# Mutating a minibinder against an SRPBCC domain-containing protein

The target was an SRPBCC domain-containing protein from Bacteroidota.

Target sequence: MKVISKSIEIAAPKERIWDVLLKDKYGRIWMDIFSPGSHALTDWELGSKVIFTDGSGGGIFGRIIMKEPYKIISVEYDGLLKNNLEDTTSEEAKPWIGTHETYKLTEKENKTLLEIESDMIDDYYDMMAEHWDKALLKIEELAISA

Starting minibinder sequence: GEEEELAEVKKMSNFEQLGLYWKRLKENGVSNDSNDKLSQMQKEGKSAEEIYKTFIKFIKEAQ

Modelled complex:
């Protein structure tokens, strides 16, 4: 298990970037980088369930464990989706339990630093790190467009 | 062989397929742009078999 740690400085207010990160209409655009059809099923409220899925039977799920509007949101993972069913017990799912994904925004003057931290199994690390680079550029594109 | 691998690929989600292709393409020195092309084929609704054959073509062309 490794940690992907990436950042991008975006010429947009934190409130706009927050919307791009959490609103379904934007999420379906930038998450698509990771796998076609990727999106989040959640209300993004503290303590609520979150499911990330591409609609092809796979995914990952967890809970929102930290939320400070326009500043930080963190998910703790509880298992995988396999054939649209929650898997919390298989050898494939076990390494994911208790892992985290965190988005953090720090606004300074006319720019906002977006920081991503995502725990990642070794087999996916290189692919996901490259995909996060592309996703961050897409998030920037969405945040600065009208 | 290829027949056995395709049978396993057909059981995978789109994300799992891309992970397998990424690993195999990288091991054979194929650029990451090829993985993006396979992902685009998934978006277009191409079959797992057609996408797998395209993946194998990328591997063979790099050799």
């Amino acid at each position: 298990m490794k940690v992907i740690s990436k950042s991008i400085e975006i010429a947009a207010p934190k409130e706009r970037i927050w919307d791009v990160l959490l609103k379904d209409k934007y999420g379906r655009i930038w998450m698509d980088i990771f796998s076609p059809g990727s999106h989040a099923l959640t209300d993004w409220e503290l303590g609520s369930k979150v499911i990330f899925t591409d609609g092809s039977g796979g995914g990952i799920f967890g809970r929102i464990i930290m939320k400070e509007p326009y500043k930080i949101i963190s998910v703790e993972y509880d298992g995988l989706l396999k054939n649209n069913l929650e898997d919390t017990t298989s050898e494939e799912a076990k390494p994911w339990i208790g892992t985290h994904e965190t988005y953090k925004l720090t606004e300074k003057e006319n720019k906002t630093l977006l920081e991503i931290e995502s725990d990642m199994i070794d087999d996916y690390y290189d692919m996901m790190a490259e995909h996060w680079d592309k996703a961050l550029l897409k998030i920037e594109e969405l945040a600065i467009s009208a | 062989g290829e027949e056995e691998e395709l049978a396993e690929v057909k059981k995978m989600s789109n994300f799992e397929q891309l992970g397998l292709y990424w690993k195999r393409l990288k091991e054979n020195g194929v650029s990451n742009d090829s993985n993006d092309k396979l992902s685009q084929m998934q978006k277009e609704g191409k079959s797992a078999e057609e996408i797998y054959k395209t993946f194998i073509k990328f591997i063979k062309e790099a050799q």

All structures and binding effects were predicted from computer models of the interface, not measured.

## 1. D36I

Introduced into the binder, D36I gave a predicted affinity that was severely compromised. Asp36, on binder helix 3, had formed a salt bridge with target Lys134, which isoleucine cannot do. The mutant could not be placed reliably on the target, so losing that charge pair was only a likely explanation. The starting design remained the parent sequence, the best so far and the basis for the next mutant.

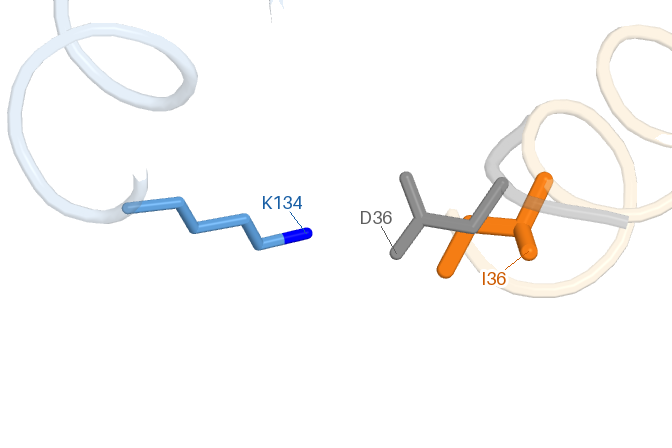
D36I beside target Lys134, with the old side chain in gray, the new one in orange and the target residue in blue. The close-ups each come from a single predicted structure, whose polar contacts are dashed; the description keeps to bonds found in a majority of the models.

## 2. N14R

The N14R mutant was predicted to bind far less tightly than the parent sequence and was dropped. Asn14, on binder helix 2, had rested against target Ser56 and made a backbone hydrogen bond to it. Arginine may have been hard to accommodate in this design, but no dependable bound structure emerged to show why.

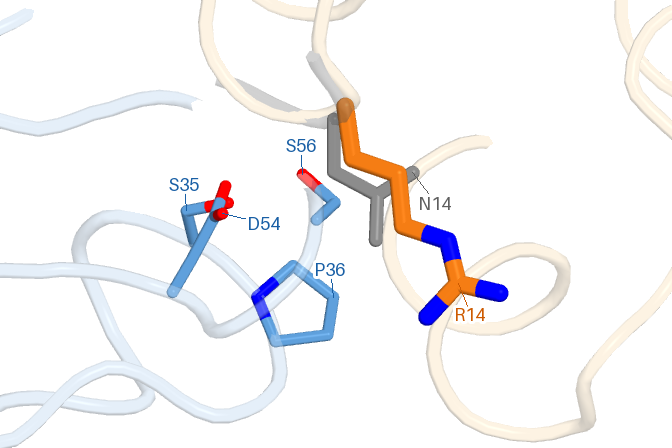
N14R laid onto the parent's pose, with target Ser35, Pro36, Asp54 and Ser56.

## 3. K26H

With K26H, the modelled interaction was strongly disfavoured. Lys26, on binder helix 2, had made a salt bridge with target Asp126. Histidine is shorter and mostly uncharged at neutral pH, so it probably could not maintain that pairing. The mutant found no convincing position, and Lys26 stayed.

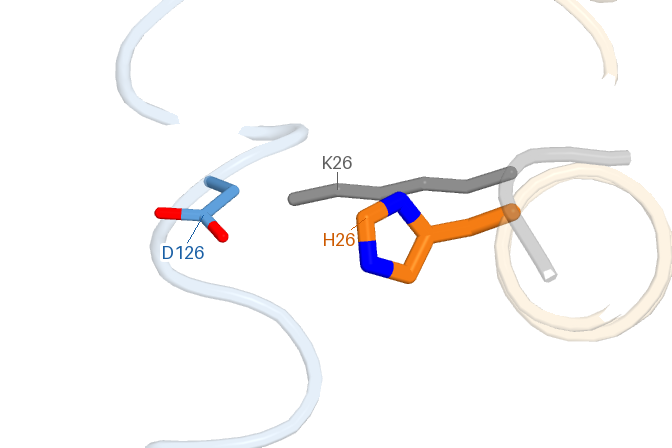
K26H beside target Asp126.

## 4. W22Y and S39F

The mutant combining W22Y and S39F was expected to show stronger binding than the parent sequence. On binder helix 2, Tyr22 kept tryptophan's packing against target Asp126, Met127 and Glu130 and added a hydrogen bond to Glu130. On helix 3, Ser39 had only grazed target Pro36, whereas the broad ring of Phe39 covered target Ile33, Ser35 and Pro36. Either mutation could have supplied the gain, and both were carried forward.

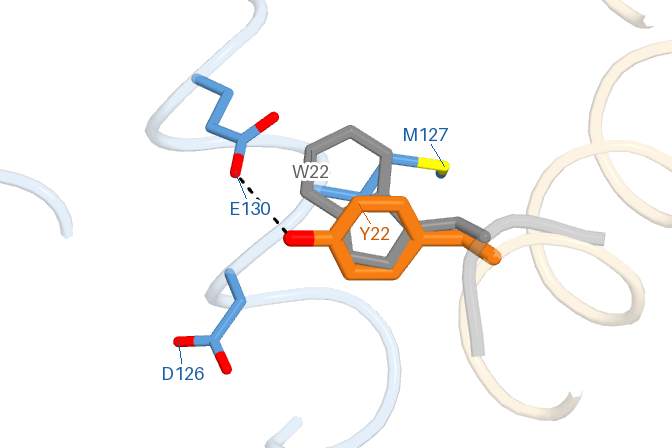
W22Y with target Asp126, Met127 and Glu130.

## 5. N35Y

Introducing N35Y greatly improved the predicted affinity. Asn35, on binder helix 3, had made no lasting contact. Tyrosine reached target Met127 and hydrogen-bonded to His131, suggesting that a ring with a polar tip suited this partly hydrophobic, partly polar patch. Nearby, binder Phe39 gained packing against target Phe34, and binder Gln42 against target Pro36. Tyr35 joined the parent sequence.

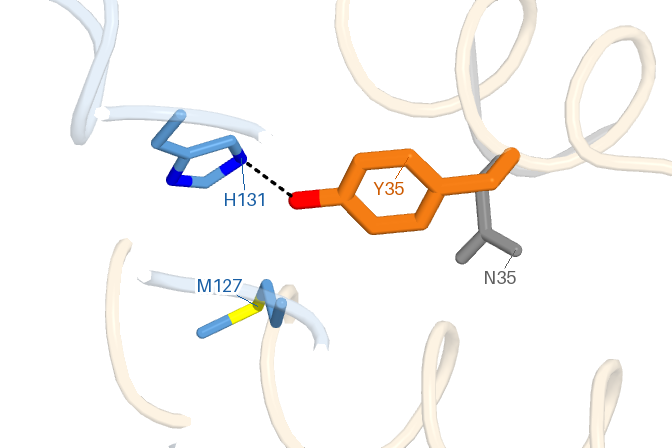
N35Y with target Met127 and His131.

## 6. N14R and K23R

The mutant carrying N14R and K23R was computed to bind about as tightly as the parent sequence and was not kept. Binder Arg14 retained the contacts with target Ser56, lay against Pro36 and hydrogen-bonded to the backbone of Pro36 and Asp54. On binder helix 2, Arg23 touched target Asp123 but lost lysine's salt bridge to it, while binder Phe39 slipped off target Phe34. Gains and losses may have cancelled.

N14R had been very damaging in the starting design, so its effect apparently depended on the rest of the binder.

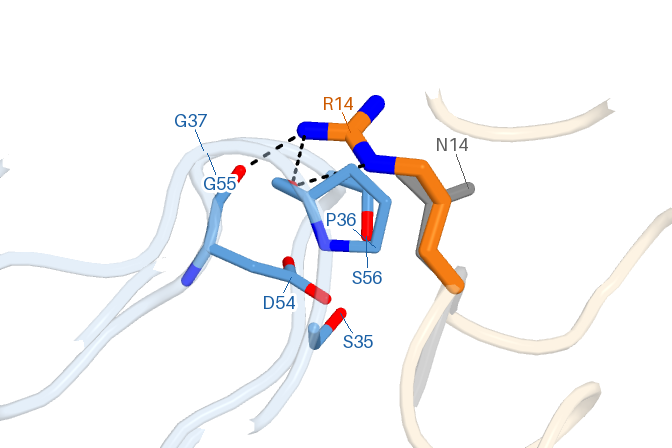
N14R with target Ser35, Pro36, Gly37, Asp54, Gly55 and Ser56.

## 7. Y22L

Under Y22L, the predicted interaction was heavily disfavoured. Leucine still touched target Met127 but lost tyrosine's contacts with Asp126 and Glu130. Other links went too: binder Lys23 to target Asp123, binder Asn32 to target Glu130, and binder Tyr35 to target Met127. A new salt bridge from binder Lys26 to target Glu130 did not compensate. The shorter, branched side chain seemed to unsettle its neighbours, and Tyr22 stayed.

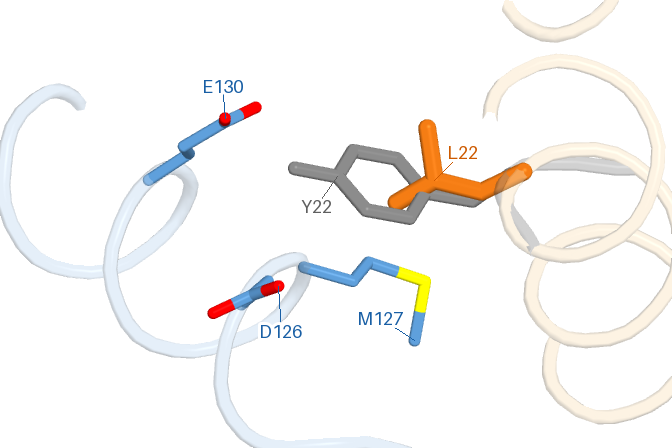
Y22L with target Asp126, Met127 and Glu130.

## 8. K37E

Placed in the binder, K37E left the predicted affinity essentially conserved. Neither lysine nor glutamate at this helix 3 position engaged the target consistently, which probably explained why even a charge reversal mattered so little. The parent sequence was unchanged.

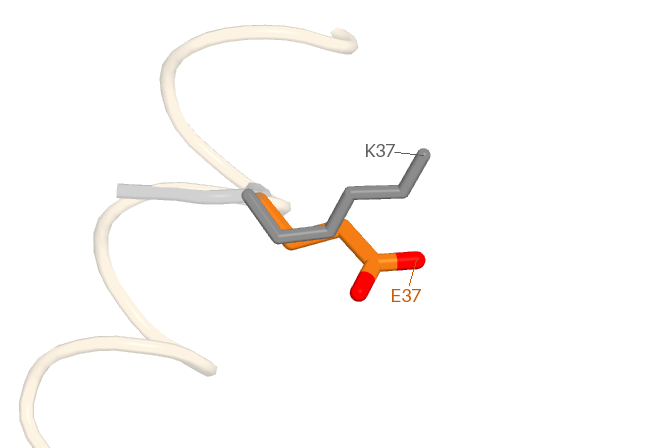
K37E, with no target residue near enough to be drawn.

## 9. F39H

The F39H mutant was predicted to bind much less tightly than the parent sequence and was discarded. Binder Phe39 had covered the target stretch from Ile33 to Pro36. Histidine's smaller, more polar ring was presumably a poor match for that largely nonpolar surface, although the modelled complex was too uncertain to confirm this.

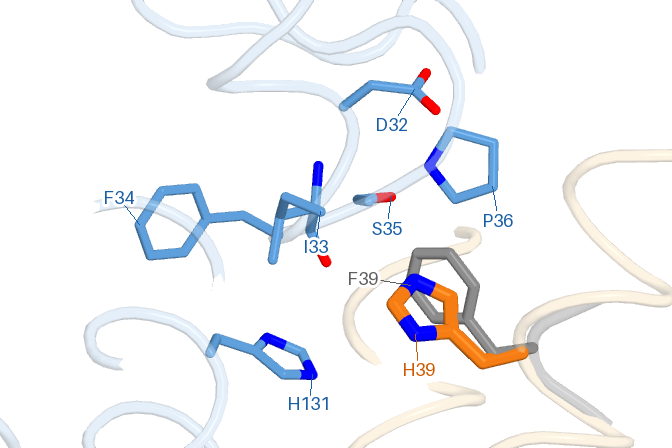
F39H with target Asp32, Ile33, Phe34, Ser35, Pro36 and His131.

## 10. L18I, Y22D, F39I and Q42R

Together, L18I, Y22D, F39I and Q42R were expected to give far weaker binding than the parent sequence. Binder Leu18, on helix 2, had leaned on target Ser35, and binder Gln42 on target Pro36. The mutant also lost the rings at positions 22 and 39 and put a negative charge where tyrosine had faced target Asp126 and Glu130. No reliable complex emerged, no single mutation could be blamed, and none was kept.

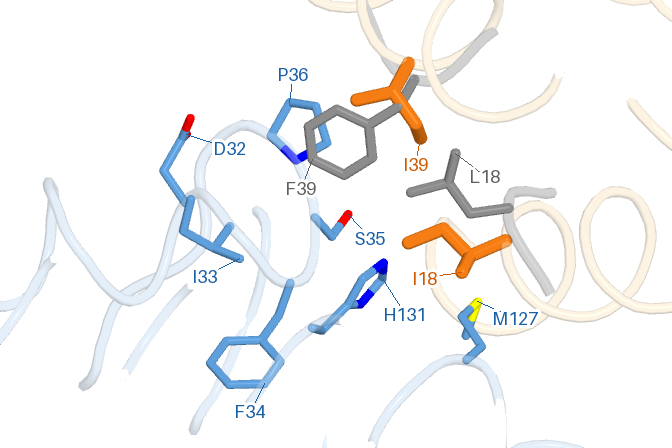
F39I and L18I laid onto the parent's pose, with target Asp32 through Pro36, Met127 and His131.

## 11. K23L

Introducing K23L gave a computed affinity that was roughly conserved. The salt bridge from binder Lys23 to target Asp123 gave way to a glancing touch, so that pair seemed to contribute little. Charged groups must shed water to pair up, which can offset their attraction. The parent sequence kept Lys23.

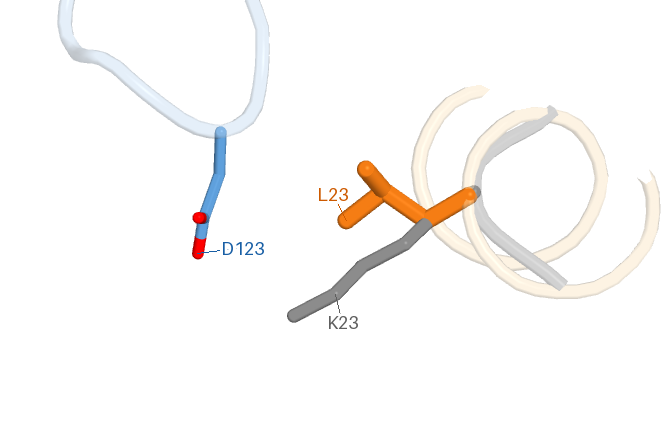
K23L beside target Asp123.

## 12. N14Q, L18Y, G19L and K43M

The mutant with N14Q, L18Y, G19L and K43M was predicted to bind far less tightly than the parent sequence and was set aside. Binder Gly19, on helix 2, had just brushed target Tyr124 and Met127, so extra bulk there or at position 18 may have crowded the interface. K43M, on helix 3, also removed the charge that paired with target Asp32. The mutant's placement was uncertain, and these effects could not be separated from that of N14Q.

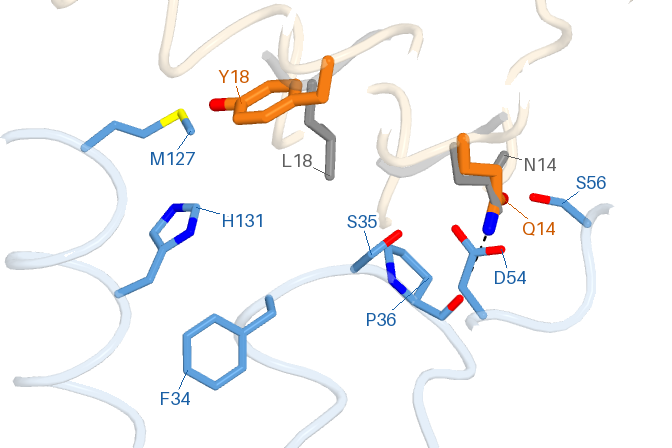
N14Q and L18Y with target Phe34, Ser35, Pro36, Asp54, Ser56, Met127 and His131.

## 13. F15R, K23H, K26H and K43Y

With F15R, K23H, K26H and K43Y, the modelled interaction was strongly disfavoured. Phe15, on binder helix 2, had nestled against target Ser35, Tyr124, Met127 and Met128, a mostly hydrophobic site unlikely to welcome arginine. The replaced lysines had paired with target Asp123, Asp126 and Asp32. No trustworthy structure resulted, and since K26H alone had been very damaging earlier, the others' share was unclear. None was retained.

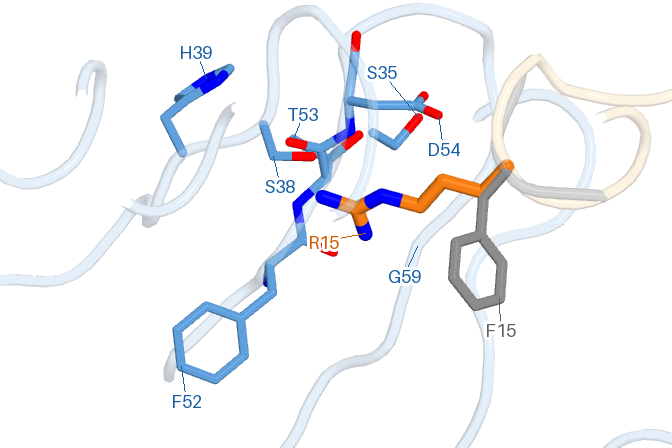
F15R laid onto the parent's pose, with target Ser35, Ser38, His39, Phe52, Thr53, Asp54 and Gly59.

## 14. E8R, N14Q, F55L and K57R

The mutant bearing E8R, N14Q, F55L and K57R was expected to show stronger binding, and it became the parent sequence. Binder Gln14, a methylene longer than asparagine, left target Ser56, hydrogen-bonded to Ser35, Asp54 and the Pro36 backbone, and settled against Pro36 and Asp54. Binder Tyr35 gained packing against target His131, while binder Phe15 lost its contacts with target Ser35 and Asp54.

Position 8 on helix 1 and positions 55 and 57 on helix 4 made no persistent target contact before or after. N14Q was therefore a plausible source of the gain, but it was not tested alone.

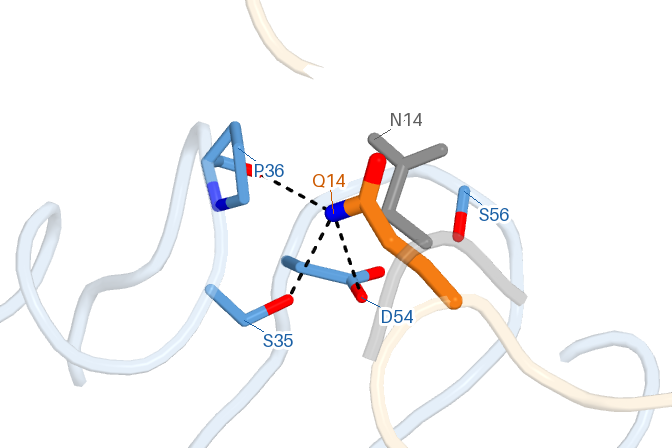
N14Q with target Ser35, Pro36, Asp54 and Ser56.

## 15. F15A, E16D, Y22S and K26R

Introduced together, F15A, E16D, Y22S and K26R severely compromised the predicted affinity and were dropped. Alanine and serine removed rings that had covered the target helix around Met127, a likely cost. Binder Glu16 had only skimmed target Glu92 and Tyr124, and Arg26 preserved the charge that had faced target Asp126. Without a credible bound structure, the individual effects remained unresolved.

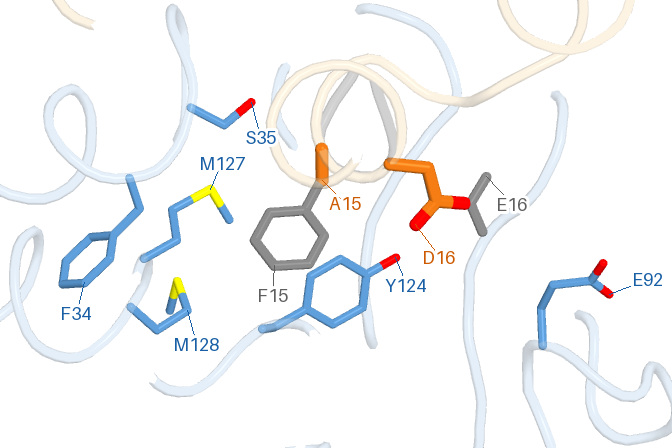
F15A and E16D laid onto the parent's pose, with target Phe34, Ser35, Glu92, Tyr124, Met127 and Met128.

## 16. Y22M

The Y22M mutant was computed to bind about as tightly as the parent sequence. The binder shifted, and Met22 met target Tyr124, Met127 and Met128, giving up Asp126 and Glu130. Binder Phe15 left that hydrophobic patch and made a backbone hydrogen bond to target Asp54, while binder Ser13 and Gln14 engaged target Ser56. Flexible, unbranched methionine may have allowed an alternative fit that leucine could not. Tyr22 was retained.

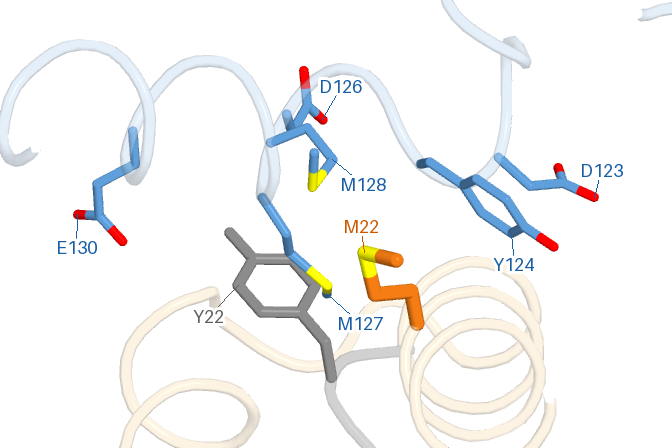
Y22M with target Asp123, Tyr124, Asp126, Met127, Met128 and Glu130.

## 17. Q14M and F15M

Under Q14M and F15M, the predicted interaction was sharply disfavoured. Binder Met14 lay along target Pro36, Asp54, Gly55 and Ser56, with a backbone hydrogen bond to Ser56, but glutamine's hydrogen bonds were gone. Binder Met15 touched target Phe34 and Met128, losing Tyr124 and Met127. Either the lost polar bonds or the lost aromatic packing could have been responsible, and neither mutation was kept.

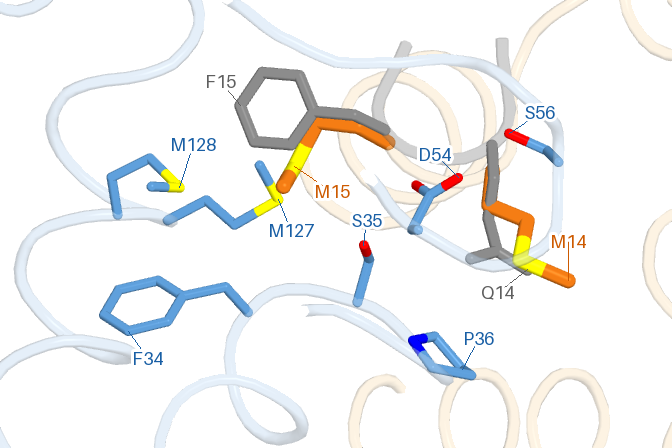
F15M and Q14M with target Phe34, Ser35, Pro36, Asp54, Ser56, Met127 and Met128.

## 18. Q14N, Q40A, Q42M and L55F

The mutant with Q14N, Q40A, Q42M and L55F was expected to bind on par with the parent sequence and was not adopted. Binder Asn14 returned to target Ser56, binder Phe15 regained target Ser35 and Asp54, and binder Tyr35 lost its packing against target His131. Binder Met42 rested on target Pro36 as glutamine had, while positions 40 and 55 still lacked stable contacts. That asparagine could return without evident cost cautioned against crediting Gln14 alone for the gain in mutant 14.

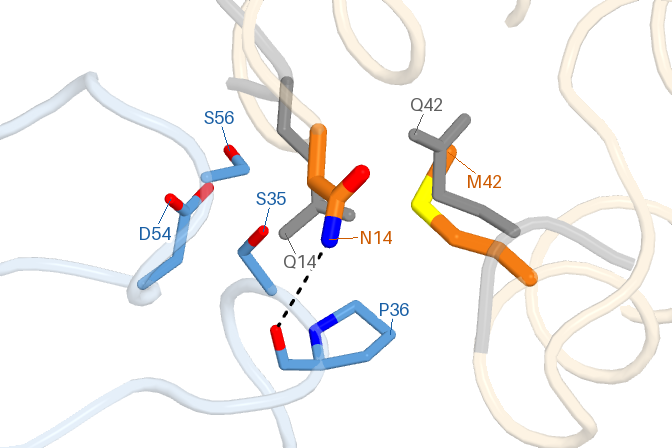
Q14N and Q42M with target Ser35, Pro36, Asp54 and Ser56.

## 19. K43L

Introduced into the binder, K43L lowered the predicted affinity. Leucine preserved the packing against target Pro36 but lost the salt bridge to Asp32, suggesting that lysine's charge mattered here. Binder Gln14 also lost its hydrogen bond to target Ser35 and its packing against Pro36, and binder Tyr35 no longer packed against target His131. Lys43 stayed.

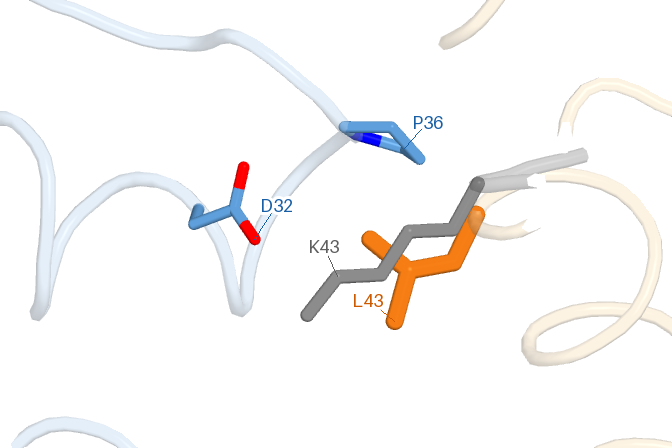
K43L with target Asp32 and Pro36.

## What this target wants from a binder

The best design was mutant 14, which carried E8R, N14Q, W22Y, N35Y, S39F, F55L and K57R. It had a confidently modelled interface and was predicted to bind far better than the starting design.

Final sequence: GEEEELARVKKMSQFEQLGLYYKRLKENGVSNDSYDKLFQMQKEGKSAEEIYKTLIRFIKEAQ

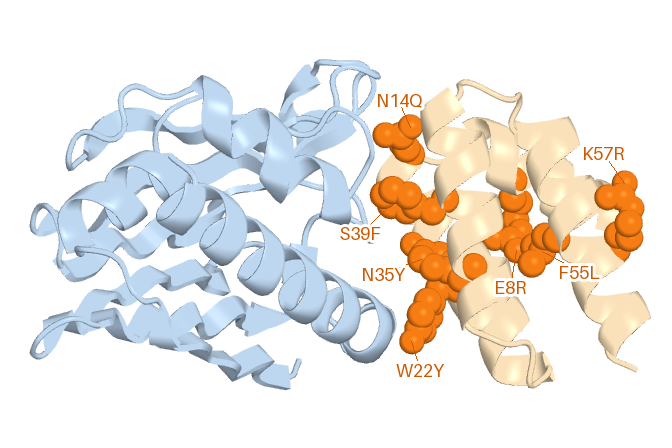
The whole final complex, with the target in pale blue, the binder in pale orange and side chains that differ from the start as orange spheres.

The predictions favoured an aromatic face on binder helices 2 and 3. Tyr35, against target Met127 and His131, gave the clearest individual gain. Binder Phe15 covered target Tyr124, Met127 and Met128, and binder Phe39 covered target Ile33 through Pro36. Binder Tyr22 combined packing with a hydrogen bond to target Glu130, although methionine served comparably in a shifted arrangement.

Around these rings, the models favoured complementary polar groups: binder Lys26 for target Asp126, binder Asp36 for target Lys134, and binder Lys43 for target Asp32. Binder Asn32 hydrogen-bonded to target Glu130, and binder Leu18 and Gln42 added packing, though none was tested alone. Either glutamine or asparagine suited position 14, whereas arginine depended on context. Positions 23 and 37 tolerated the single mutations tried.

The predictions argued against removing the charge at binder positions 26, 36 or 43, and against leucine at 22 or histidine at 39. Replacing Phe15, putting a small polar residue at 22 and enlarging positions 18 and 19 also looked unfavourable, though only on evidence from combined mutations.